# Fitting a helical minibinder to DNA polymerase subunit beta

A surface that mixes exposed hydrocarbon with charges of both signs poses an awkward problem: a binder must cover the greasy parts without stranding polar groups that water had satisfied. This site, on DNA polymerase subunit beta from Geminocystaceae, set leucines and isoleucines among acidic and basic side chains, across helices, a strand and loops. None of the binders described here was made or assayed, and their structures and effects on binding are all predictions.

Target sequence, possibly a single domain of the protein: MLLLSHSEIEQRLKISLNQLFDICQQYNIKEMALFGSILRDDFNNKSDIDFLISFQPNTPQGLLTISKLKSHLESLLNYPVDITIKDSLKDGDNWIRRNEILNTAQTIYE

Starting minibinder, 79 residues: NPEADEEMRNLLRYAKKVAREKLDDFKFKWDRVLRRGGDGGEKERELMRIFDDYMDEMYELRDELIDDIEEIIREALQQ

A model of the two together, with the target as the first chain:
């Protein structure tokens, strides 16, 4: 199976996805996707949770906003969280990392 | 103010992640130019451009971090 169901994601994260969707609404997130080990068989209790996020237009996206979001998600999930802003991938020249993330990410909120 | 202290720690932790990503991107671009064949003068100019862009990004990160620290302090003083 190339994609996980919402139920399988909930089992791995040990939370309801509705809790994530509430955070998305609170932070004006347009799109939230998972990538990295959470989508693979090597996911374990020492893994980070990698999110790919874009915000609604005119949403502040500074360090403070993102650090608060990261802390909120870590508190909810009890895993270390890494946040990647989708637009920042577009500006980077590391096309290997960009293509890997964009080709493997699974959108869970839009 | 313990709330402000925690917020400051979280901010710096995330800023560290951002700085690491910028450094890794810089190293990736730098290494690609070094592996490339071609004119040494052209490579030198491209390496300098890559370094200047990296420094610009780090100055922007510094400026943003200062602004965010000031915001945390301002909010704490309004209590």
């Amino acid at each position: 199976m190339l994609l996980l169901s919402h139920s399988e994601i909930e089992q791995r994260l040990k939370i309801s996805l509705n809790q994530l969707f509430d955070i998305c609404q609170q932070y004006n997130i347009k799109e939230m996707a998972l990538f990295g080990s959470i989508l693979r068989d090597d996911f374990n209790n020492k893994s980070d949770i990698d999110f790919l996020i874009s915000f609604q237009p005119n949403t502040p996206q500074g360090l403070l906003t993102i650090s608060k979001l990261k802390s909120h998600l870590e508190s909810l999930l009890n895993y270390p969280v890494d946040i990647t802003i989708k637009d920042s991938l577009k500006d980077g020249d590391n096309w290997i990392r960009r293509n890997e993330i964009l080709n493997t990410a699974q959108t869970i909120y839009e | 103010n313990p709330e402000a202290d925690e917020e400051m720690r979280n901010l710096l932790r995330y800023a560290k992640k951002v700085a690491r990503e910028k450094l890794d991107d810089f190293k990736f671009k730098w290494d690609r130019v070094l592996r490339r064949g071609g004119d040494g003068g052209e490579k030198e100019r491209e390496l300098m451009r890559i370094f200047d862009d990296y420094m610009d990004e780090m100055y922007e990160l510094r400026d943003e971090l200062i602004d965010d620290i000031e915001e945390i302090i301002r909010e704490a003083l309004q209590q």

The starting design could not be placed on the target with confidence. Each mutant was built from the incumbent, the best design up to that point, and compared with it. All substitutions were in the binder.

## The binder's two helices

The first mutant had serine in place of Glu21 in helix 1, with proline in place of Glu64 and isoleucine in place of Leu65 in helix 2. It was a predicted loss. Neither it nor the start had a dependable pose, so contacts could not explain the result, although proline generally disrupts the backbone hydrogen bonding of a helix.

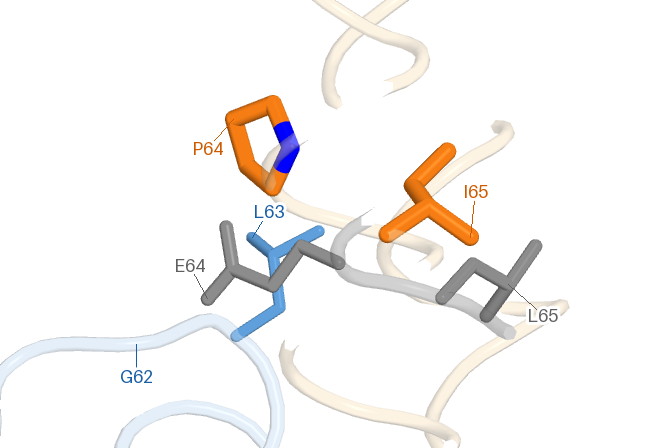
Proline in place of Glu64 and isoleucine in place of Leu65 near target Gly62 and Leu63, with old side chains gray, new ones orange and target residues blue. Here and below, any dashes link polar atoms that lie close in one sampled model; the discussion ignores those that don't recur across predictions.

Glutamine in place of Asn10, leucine in place of Lys17, glycine in place of Asp25 and glutamate in place of Asp68 were together predicted to destabilize the complex. The binder's position remained uncertain, and the cost could not be traced to any one substitution.

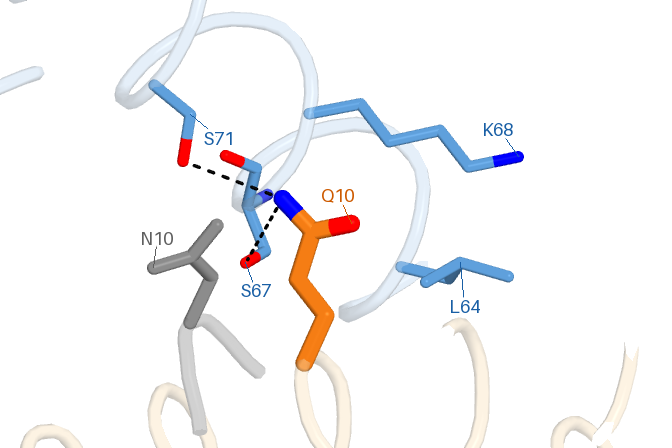
Glutamine in place of Asn10, with target Leu64, Ser67, Lys68 and Ser71.

Isoleucine in place of Glu21, paired with arginine in place of Leu61, gave a predicted loss. The pair removed an acid from helix 1 and added a base to helix 2, but there was no reliable pose in which to interpret either. The start remained the incumbent.

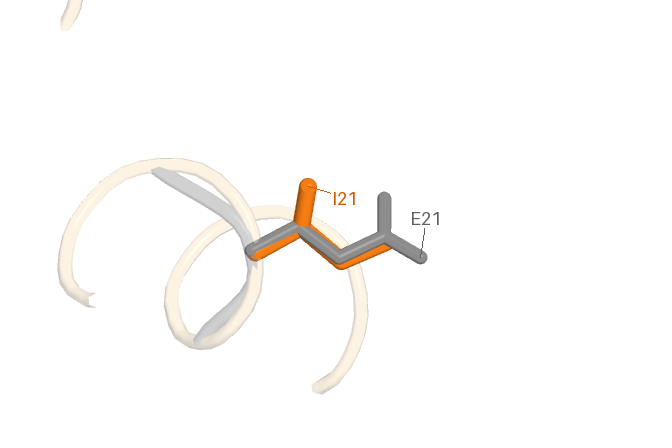
Isoleucine in place of Glu21, with the old binder laid onto the new pose and no target residue near enough to draw.

## The face against the target helix

Valine in place of Tyr14 and alanine in place of Lys29 produced a predicted gain, and both were carried forward. The binder now had a defined pose. Its Val14 nestled against target Ile66, Ser67 and Lys70, while its Ala29 only grazed target Asp93. A compact side chain at 14 may have let the helices approach more closely than tyrosine did, though the two substitutions were never separated.

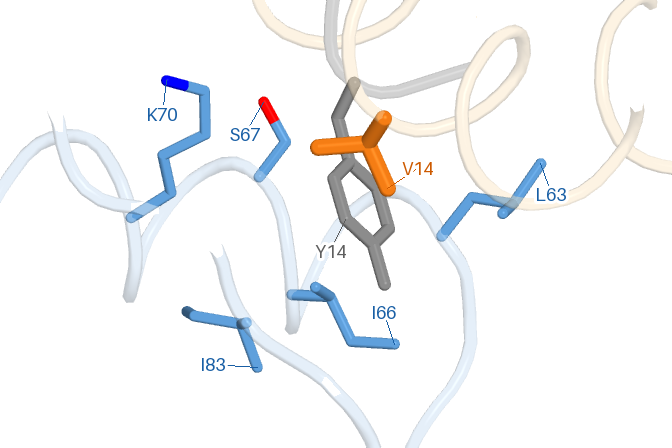
Valine in place of Tyr14, among target Leu63, Ile66, Ser67, Lys70 and Ile83.

Leucine in place of Glu7, on its own, was predicted to stabilize the complex greatly and was kept. The glutamate had only brushed target Leu64, Ser67 and Lys68, whereas leucine packed against them. This spot apparently suited hydrocarbon better than a carboxylate, even beside a lysine, whose stem is itself nonpolar.

Nearby, binder Asn10 came to rest on target Lys70 and hydrogen-bonded to target Glu74. The gain came despite binder Glu6 nearing that same acid, binder Leu11 losing a backbone hydrogen bond to target Ser67, and binder Phe28 leaving target Asn94 and Ile96.

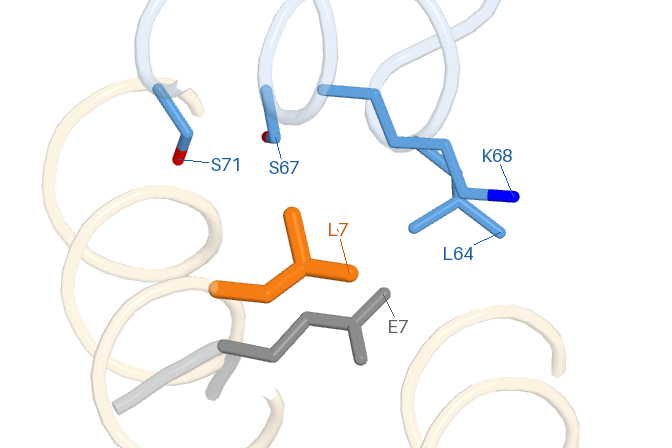
Leucine in place of Glu7, with target Leu64, Ser67, Lys68 and Ser71.

The next mutant combined tyrosine in place of Leu7, asparagine in place of Asp25, tryptophan in place of Leu61 and methionine in place of Asp68. The predicted loss was large, and no dependable pose remained. In the incumbent, binder Leu7 and Asp68 had both lain against target Leu64, with Asp68 hydrogen-bonding to its backbone, and binder Leu61 had covered target Leu63. Crowding by the aromatic rings and the loss of that bond were both plausible causes.

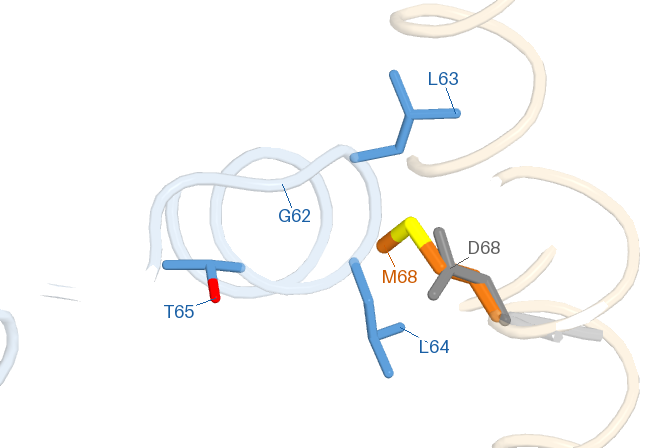
Methionine in place of Asp68, with the mutant laid onto the earlier design's pose beside target Gly62, Leu63, Leu64 and Thr65.

## Along helix 1 to the target's strand and loop

Arginine in place of Glu6 and asparagine in place of Asp25 left predicted binding about level, and the incumbent stayed. Each relieved a close approach between acids: binder Glu6 with target Glu74, and binder Asp25 with target Asp93. Binder Lys17 also gained a salt bridge to target Asp82. However, the new arginine only skimmed target Ser71, and the asparagine gave up a hydrogen bond to the backbone of target Asp93 for light contact with that loop. Benefits and costs may have cancelled.

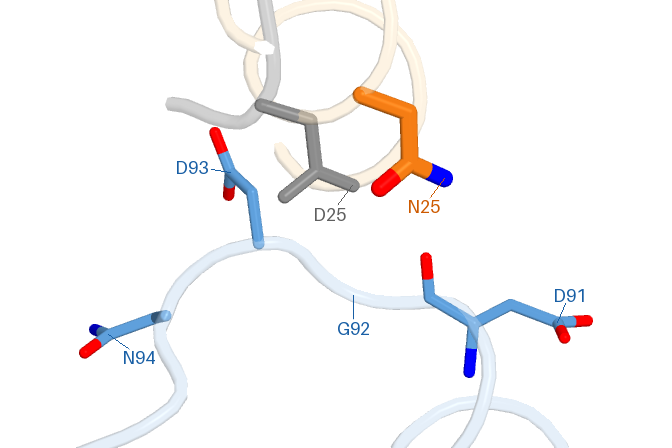
Asparagine in place of Asp25, beside target Asp91, Gly92, Asp93 and Asn94.

A large predicted loss followed from isoleucine in place of Leu11, histidine in place of Phe28 and lysine in place of Glu75. The isoleucine reached beyond target Leu63 to Leu64 and Ser67, and the histidine added target Asn94 to its contact with Asp93, so wider contact was no guarantee of a better complex. Binder Glu75 had formed a salt bridge with target Lys68, and lysine turned that attraction into repulsion, a likely contributor. Binder Arg13 also came away from target Lys70.

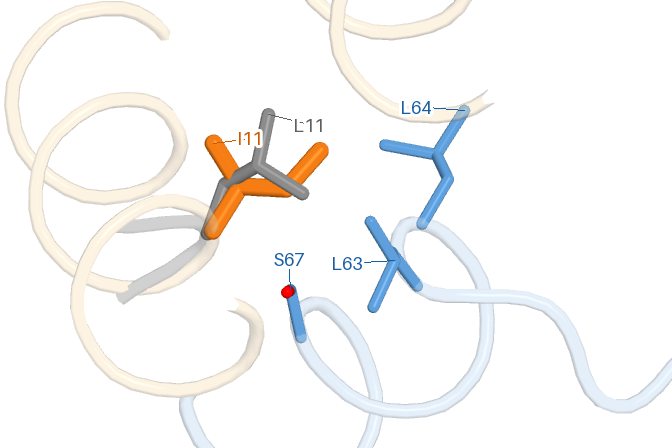
Isoleucine in place of Leu11, with target Leu63, Leu64 and Ser67.

Glutamate in place of Asp24, asparagine in place of Asp25, tyrosine in place of Phe26 and lysine in place of Leu47 were predicted to stabilize the complex, and all four entered the incumbent. Only position 25 had persistent contact with the target, again trading a backbone hydrogen bond for relief from the charge of target Asp93. That trade had brought no net gain alongside Arg6, so it could not simply take the credit. The other substitutions may have acted through the binder's own fold.

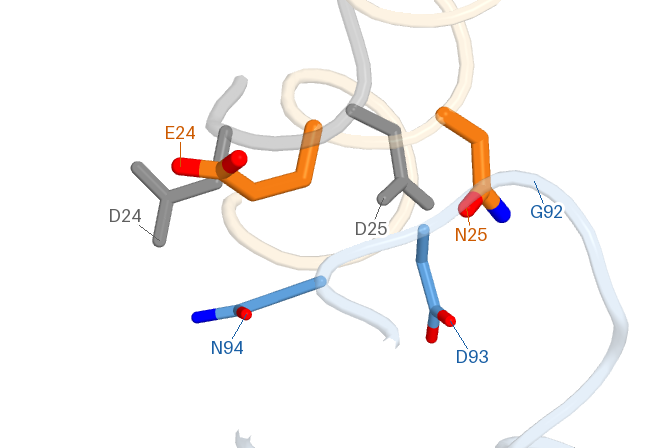
Asparagine in place of Asp25 and glutamate in place of Asp24, near target Gly92, Asp93 and Asn94.

With threonine in place of Lys17, leucine in place of Glu21 and methionine in place of Leu61, the outcome was a predicted loss. Binder Lys17 had reached the target's strand, forming a salt bridge with Asp82 and hydrogen bonds to Thr84 and the backbone of Ile83. Short, uncharged threonine held none of these, which was the likeliest cause. Position 21 merely moved its glancing contact from target Ser88 to Arg97, and the methionine still lay on target Leu63.

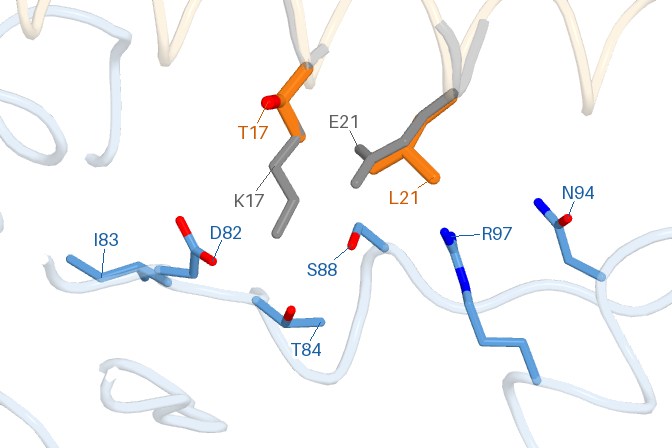
Threonine in place of Lys17 and leucine in place of Glu21, with target Asp82, Ile83, Thr84, Ser88, Asn94 and Arg97.

## Around target Leu63 and Leu64

Alanine in place of Leu11 and valine in place of Ile72 were predicted to destabilize the complex severely. The original side chains had packed on target Leu63 and Leu64, respectively. With both shortened, the binder could no longer be placed reliably, perhaps because too little nonpolar surface met those leucines.

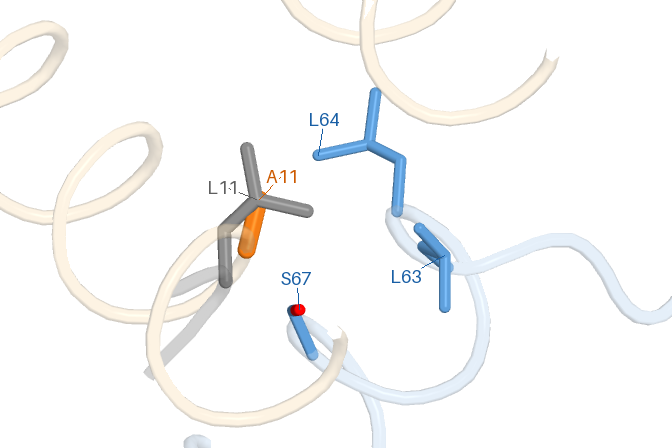
Alanine in place of Leu11, with target Leu63, Leu64 and Ser67.

Arginine in place of Asp67 made no appreciable predicted difference and was not kept. Neither side chain had lasting contact with the target, which probably explained why a full charge reversal mattered so little.

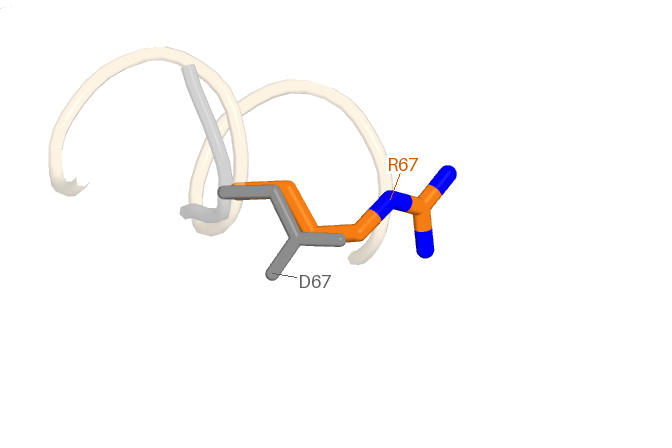
Arginine in place of Asp67, with no target residue near enough to draw.

Methionine in place of Glu6, valine in place of Leu11 and tyrosine in place of Ala15 amounted to a predicted loss. Methionine removed the repulsion from target Glu74, and tyrosine packed on target Leu63, which alanine had scarcely reached. Yet the valine at 11 left Leu63 for target Ser67, and binder Val18 lost its hold on Leu63 too. New backbone hydrogen bonds from binder positions 10 and 11 to target Ser67 apparently did not make up for the rearranged packing.

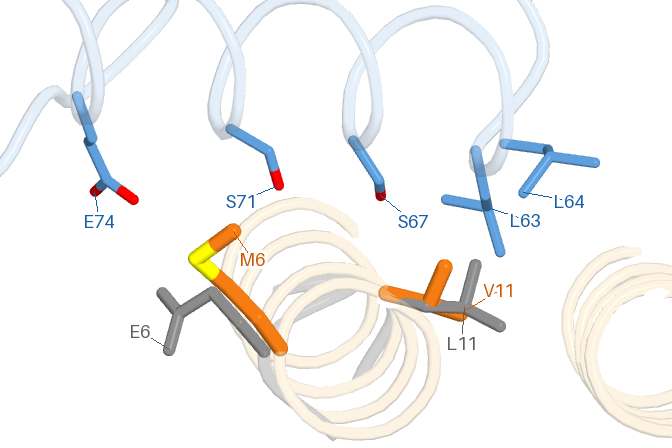
Valine in place of Leu11 and methionine in place of Glu6, with target Leu63, Leu64, Ser67, Ser71 and Glu74.

Lysine in place of Leu11, arginine in place of Lys17 and aspartate in place of Glu71 brought a steep predicted loss, leaving the pose uncertain. The new lysine put a charge where leucine had met target Leu63, a probable penalty. Arginine kept the charge at 17 but may have fitted the target's strand differently, and aspartate shortened a side chain that had rested on target Leu64.

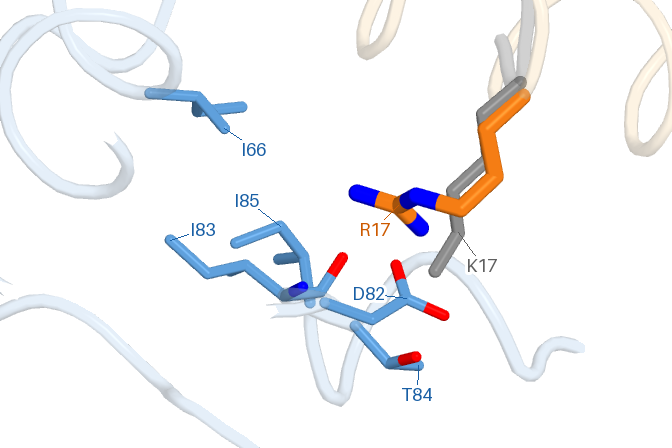
Arginine in place of Lys17, with the mutant laid onto the earlier design's pose beside target Ile66, Asp82, Ile83, Thr84 and Ile85.

Methionine in place of Leu65 and glutamate in place of Asp68 were predicted to destabilize the complex sharply, conservative though both were. Position 65 kept its faint contact with target Leu63. The glutamate still packed on target Leu64 but lost aspartate's hydrogen bond to its backbone, and binder Val18 slipped off target Leu63. Backbone amides near the start of a helix often need an outside acceptor, and one extra methylene may have misplaced the carboxylate serving that role.

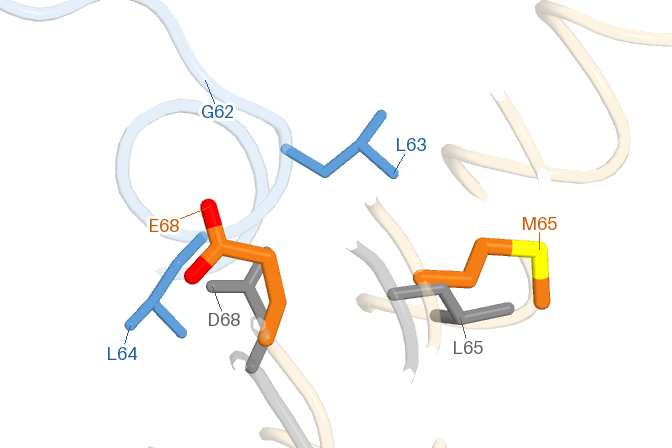
Glutamate in place of Asp68 and methionine in place of Leu65, with target Gly62, Leu63 and Leu64.

## The central patch and its rim

Leucine in place of Glu24 with valine in place of Leu61 was predicted to be roughly neutral, so neither was retained. The valine loosened contact with target Leu63. Meanwhile, the new leucine brushed target Asn94, and binder Asn25 gained a hydrogen bond to that residue's backbone, possibly offsetting the looser packing.

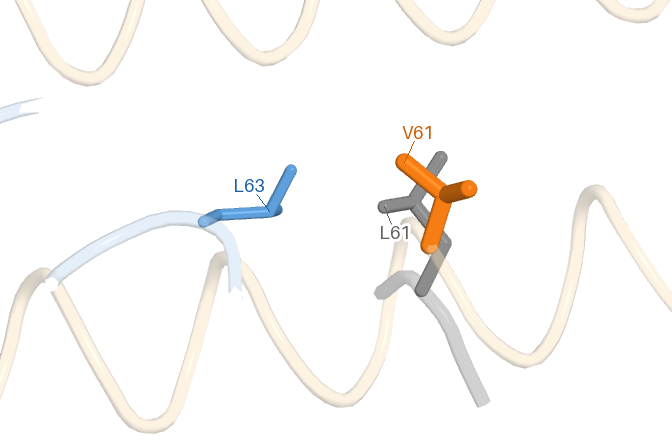
Valine in place of Leu61, beside target Leu63.

Glutamate in place of Leu7, phenylalanine in place of Val14, histidine in place of Asn25 and aspartate in place of Phe28 gave a large predicted loss, with no trustworthy pose. The glutamate undid the substitution that had helped so much alone. Phenylalanine restored a ring where valine had fitted against target Ile66 and Ser67, recalling the tyrosine of the start. The histidine and aspartate replaced light contacts around target Asp93, where a new acid may also have been repelled.

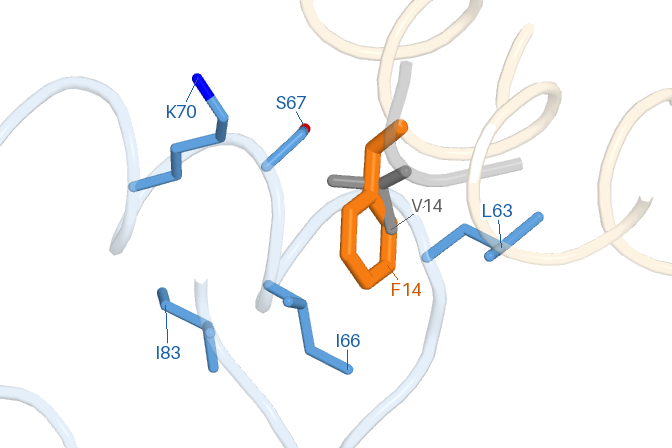
Phenylalanine in place of Val14, among target Leu63, Ile66, Ser67, Lys70 and Ile83.

Valine in place of Ile72, taken alone, was neither a predicted gain nor a predicted loss, and the incumbent stood. Contact with target Leu64 thinned, while binder Leu11 gained packing on target Ser67 and binder Glu75 formed a salt bridge with target Lys68. This tolerance suggested that the earlier loss with Ala11 and Val72 had come mainly from the alanine.

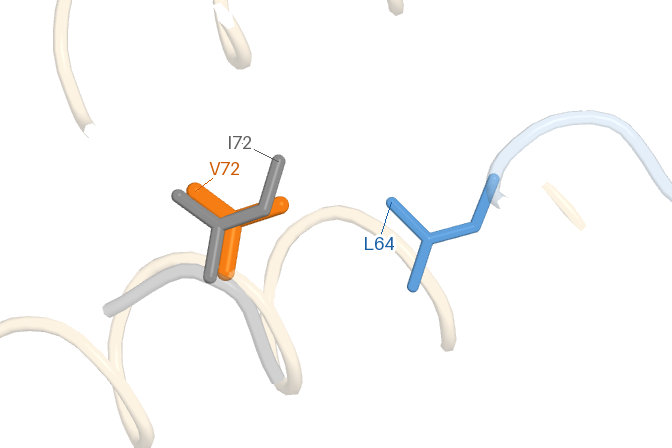
Valine in place of Ile72, beside target Leu64.

Phenylalanine in place of Leu23, leucine in place of Lys27 and valine in place of Ile72 yielded a predicted gain and were all adopted. The valine again only grazed target Leu64. Since it had been neutral alone, the benefit probably involved positions 23 and 27, although neither held contact with the target. They may have adjusted how helix 1 sat: binder Glu21 now packed on target Arg97, binder Glu24 hydrogen-bonded to target Asn94, and binder Asn25 bonded to that residue's backbone.

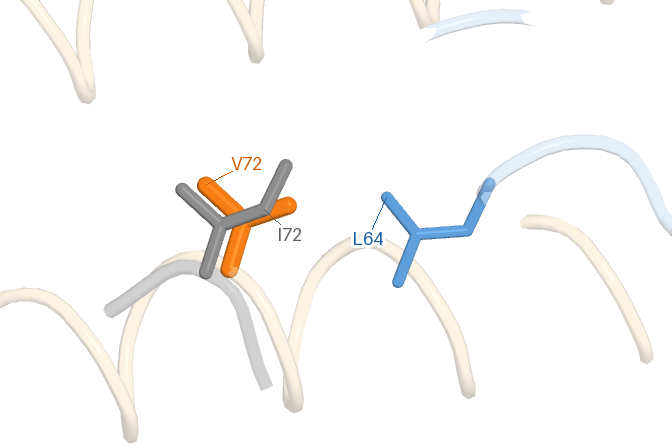
Valine in place of Ile72 in the triple mutant, beside target Leu64.

## The interface as a whole

That triple mutant was the best design overall, with a confidently modelled interface and a large predicted gain over the start. It carried the substitutions to Leu7, Val14, Phe23, Glu24, Asn25, Tyr26, Leu27, Ala29, Lys47 and Val72.

Final sequence: NPEADELMRNLLRVAKKVAREKFENYLFAWDRVLRRGGDGGEKEREKMRIFDDYMDEMYELRDELIDDIEEVIREALQQ

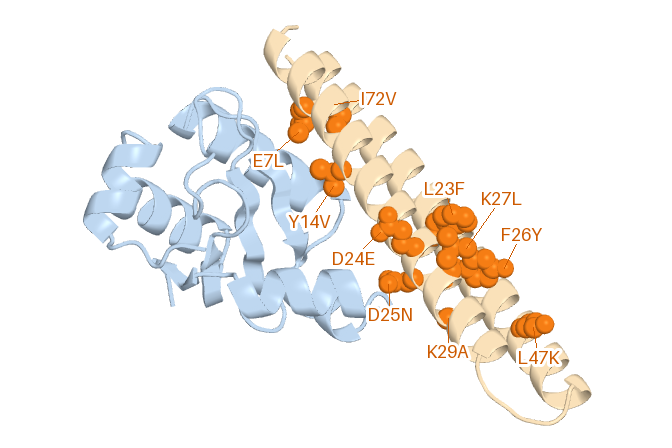
The final complex, with the target pale blue, the binder pale orange and side chains that differ from the start as orange spheres.

The predictions favored closely fitted aliphatic side chains against the target helix. The firmest evidence was for binder Leu7 on target Leu64, Ser67 and Lys68. Less direct evidence supported a compact valine at binder position 14, against target Ile66 and Ser67, and leucine at 11, against target Leu63, which binder Val18, Leu61 and Leu65 also covered.

Around this patch, the favored design offered polar partners of matching length and charge. Binder Asp68 met the backbone of target Leu64, and binder Lys17 engaged target Asp82, Ile83 and Thr84. Binder Asn10 hydrogen-bonded to target Ser71 and Glu74, while binder Glu21, Arg32 and Glu75 paired with target Arg97, Asp93 and Lys68, respectively. Neutral Asn25 and aromatic Phe28 of the binder lay along the target stretch from Gly92 to Ile96. Binder positions 67 and 72 tolerated the single changes tried.

The predictions argued against glutamate at binder position 7. With the caution that these came in combined mutants, they also disfavored rings at 7 or 14, smaller, beta-branched or charged residues at 11, replacing Lys17, a positive charge at 75, and lengthening Asp68 even to glutamate.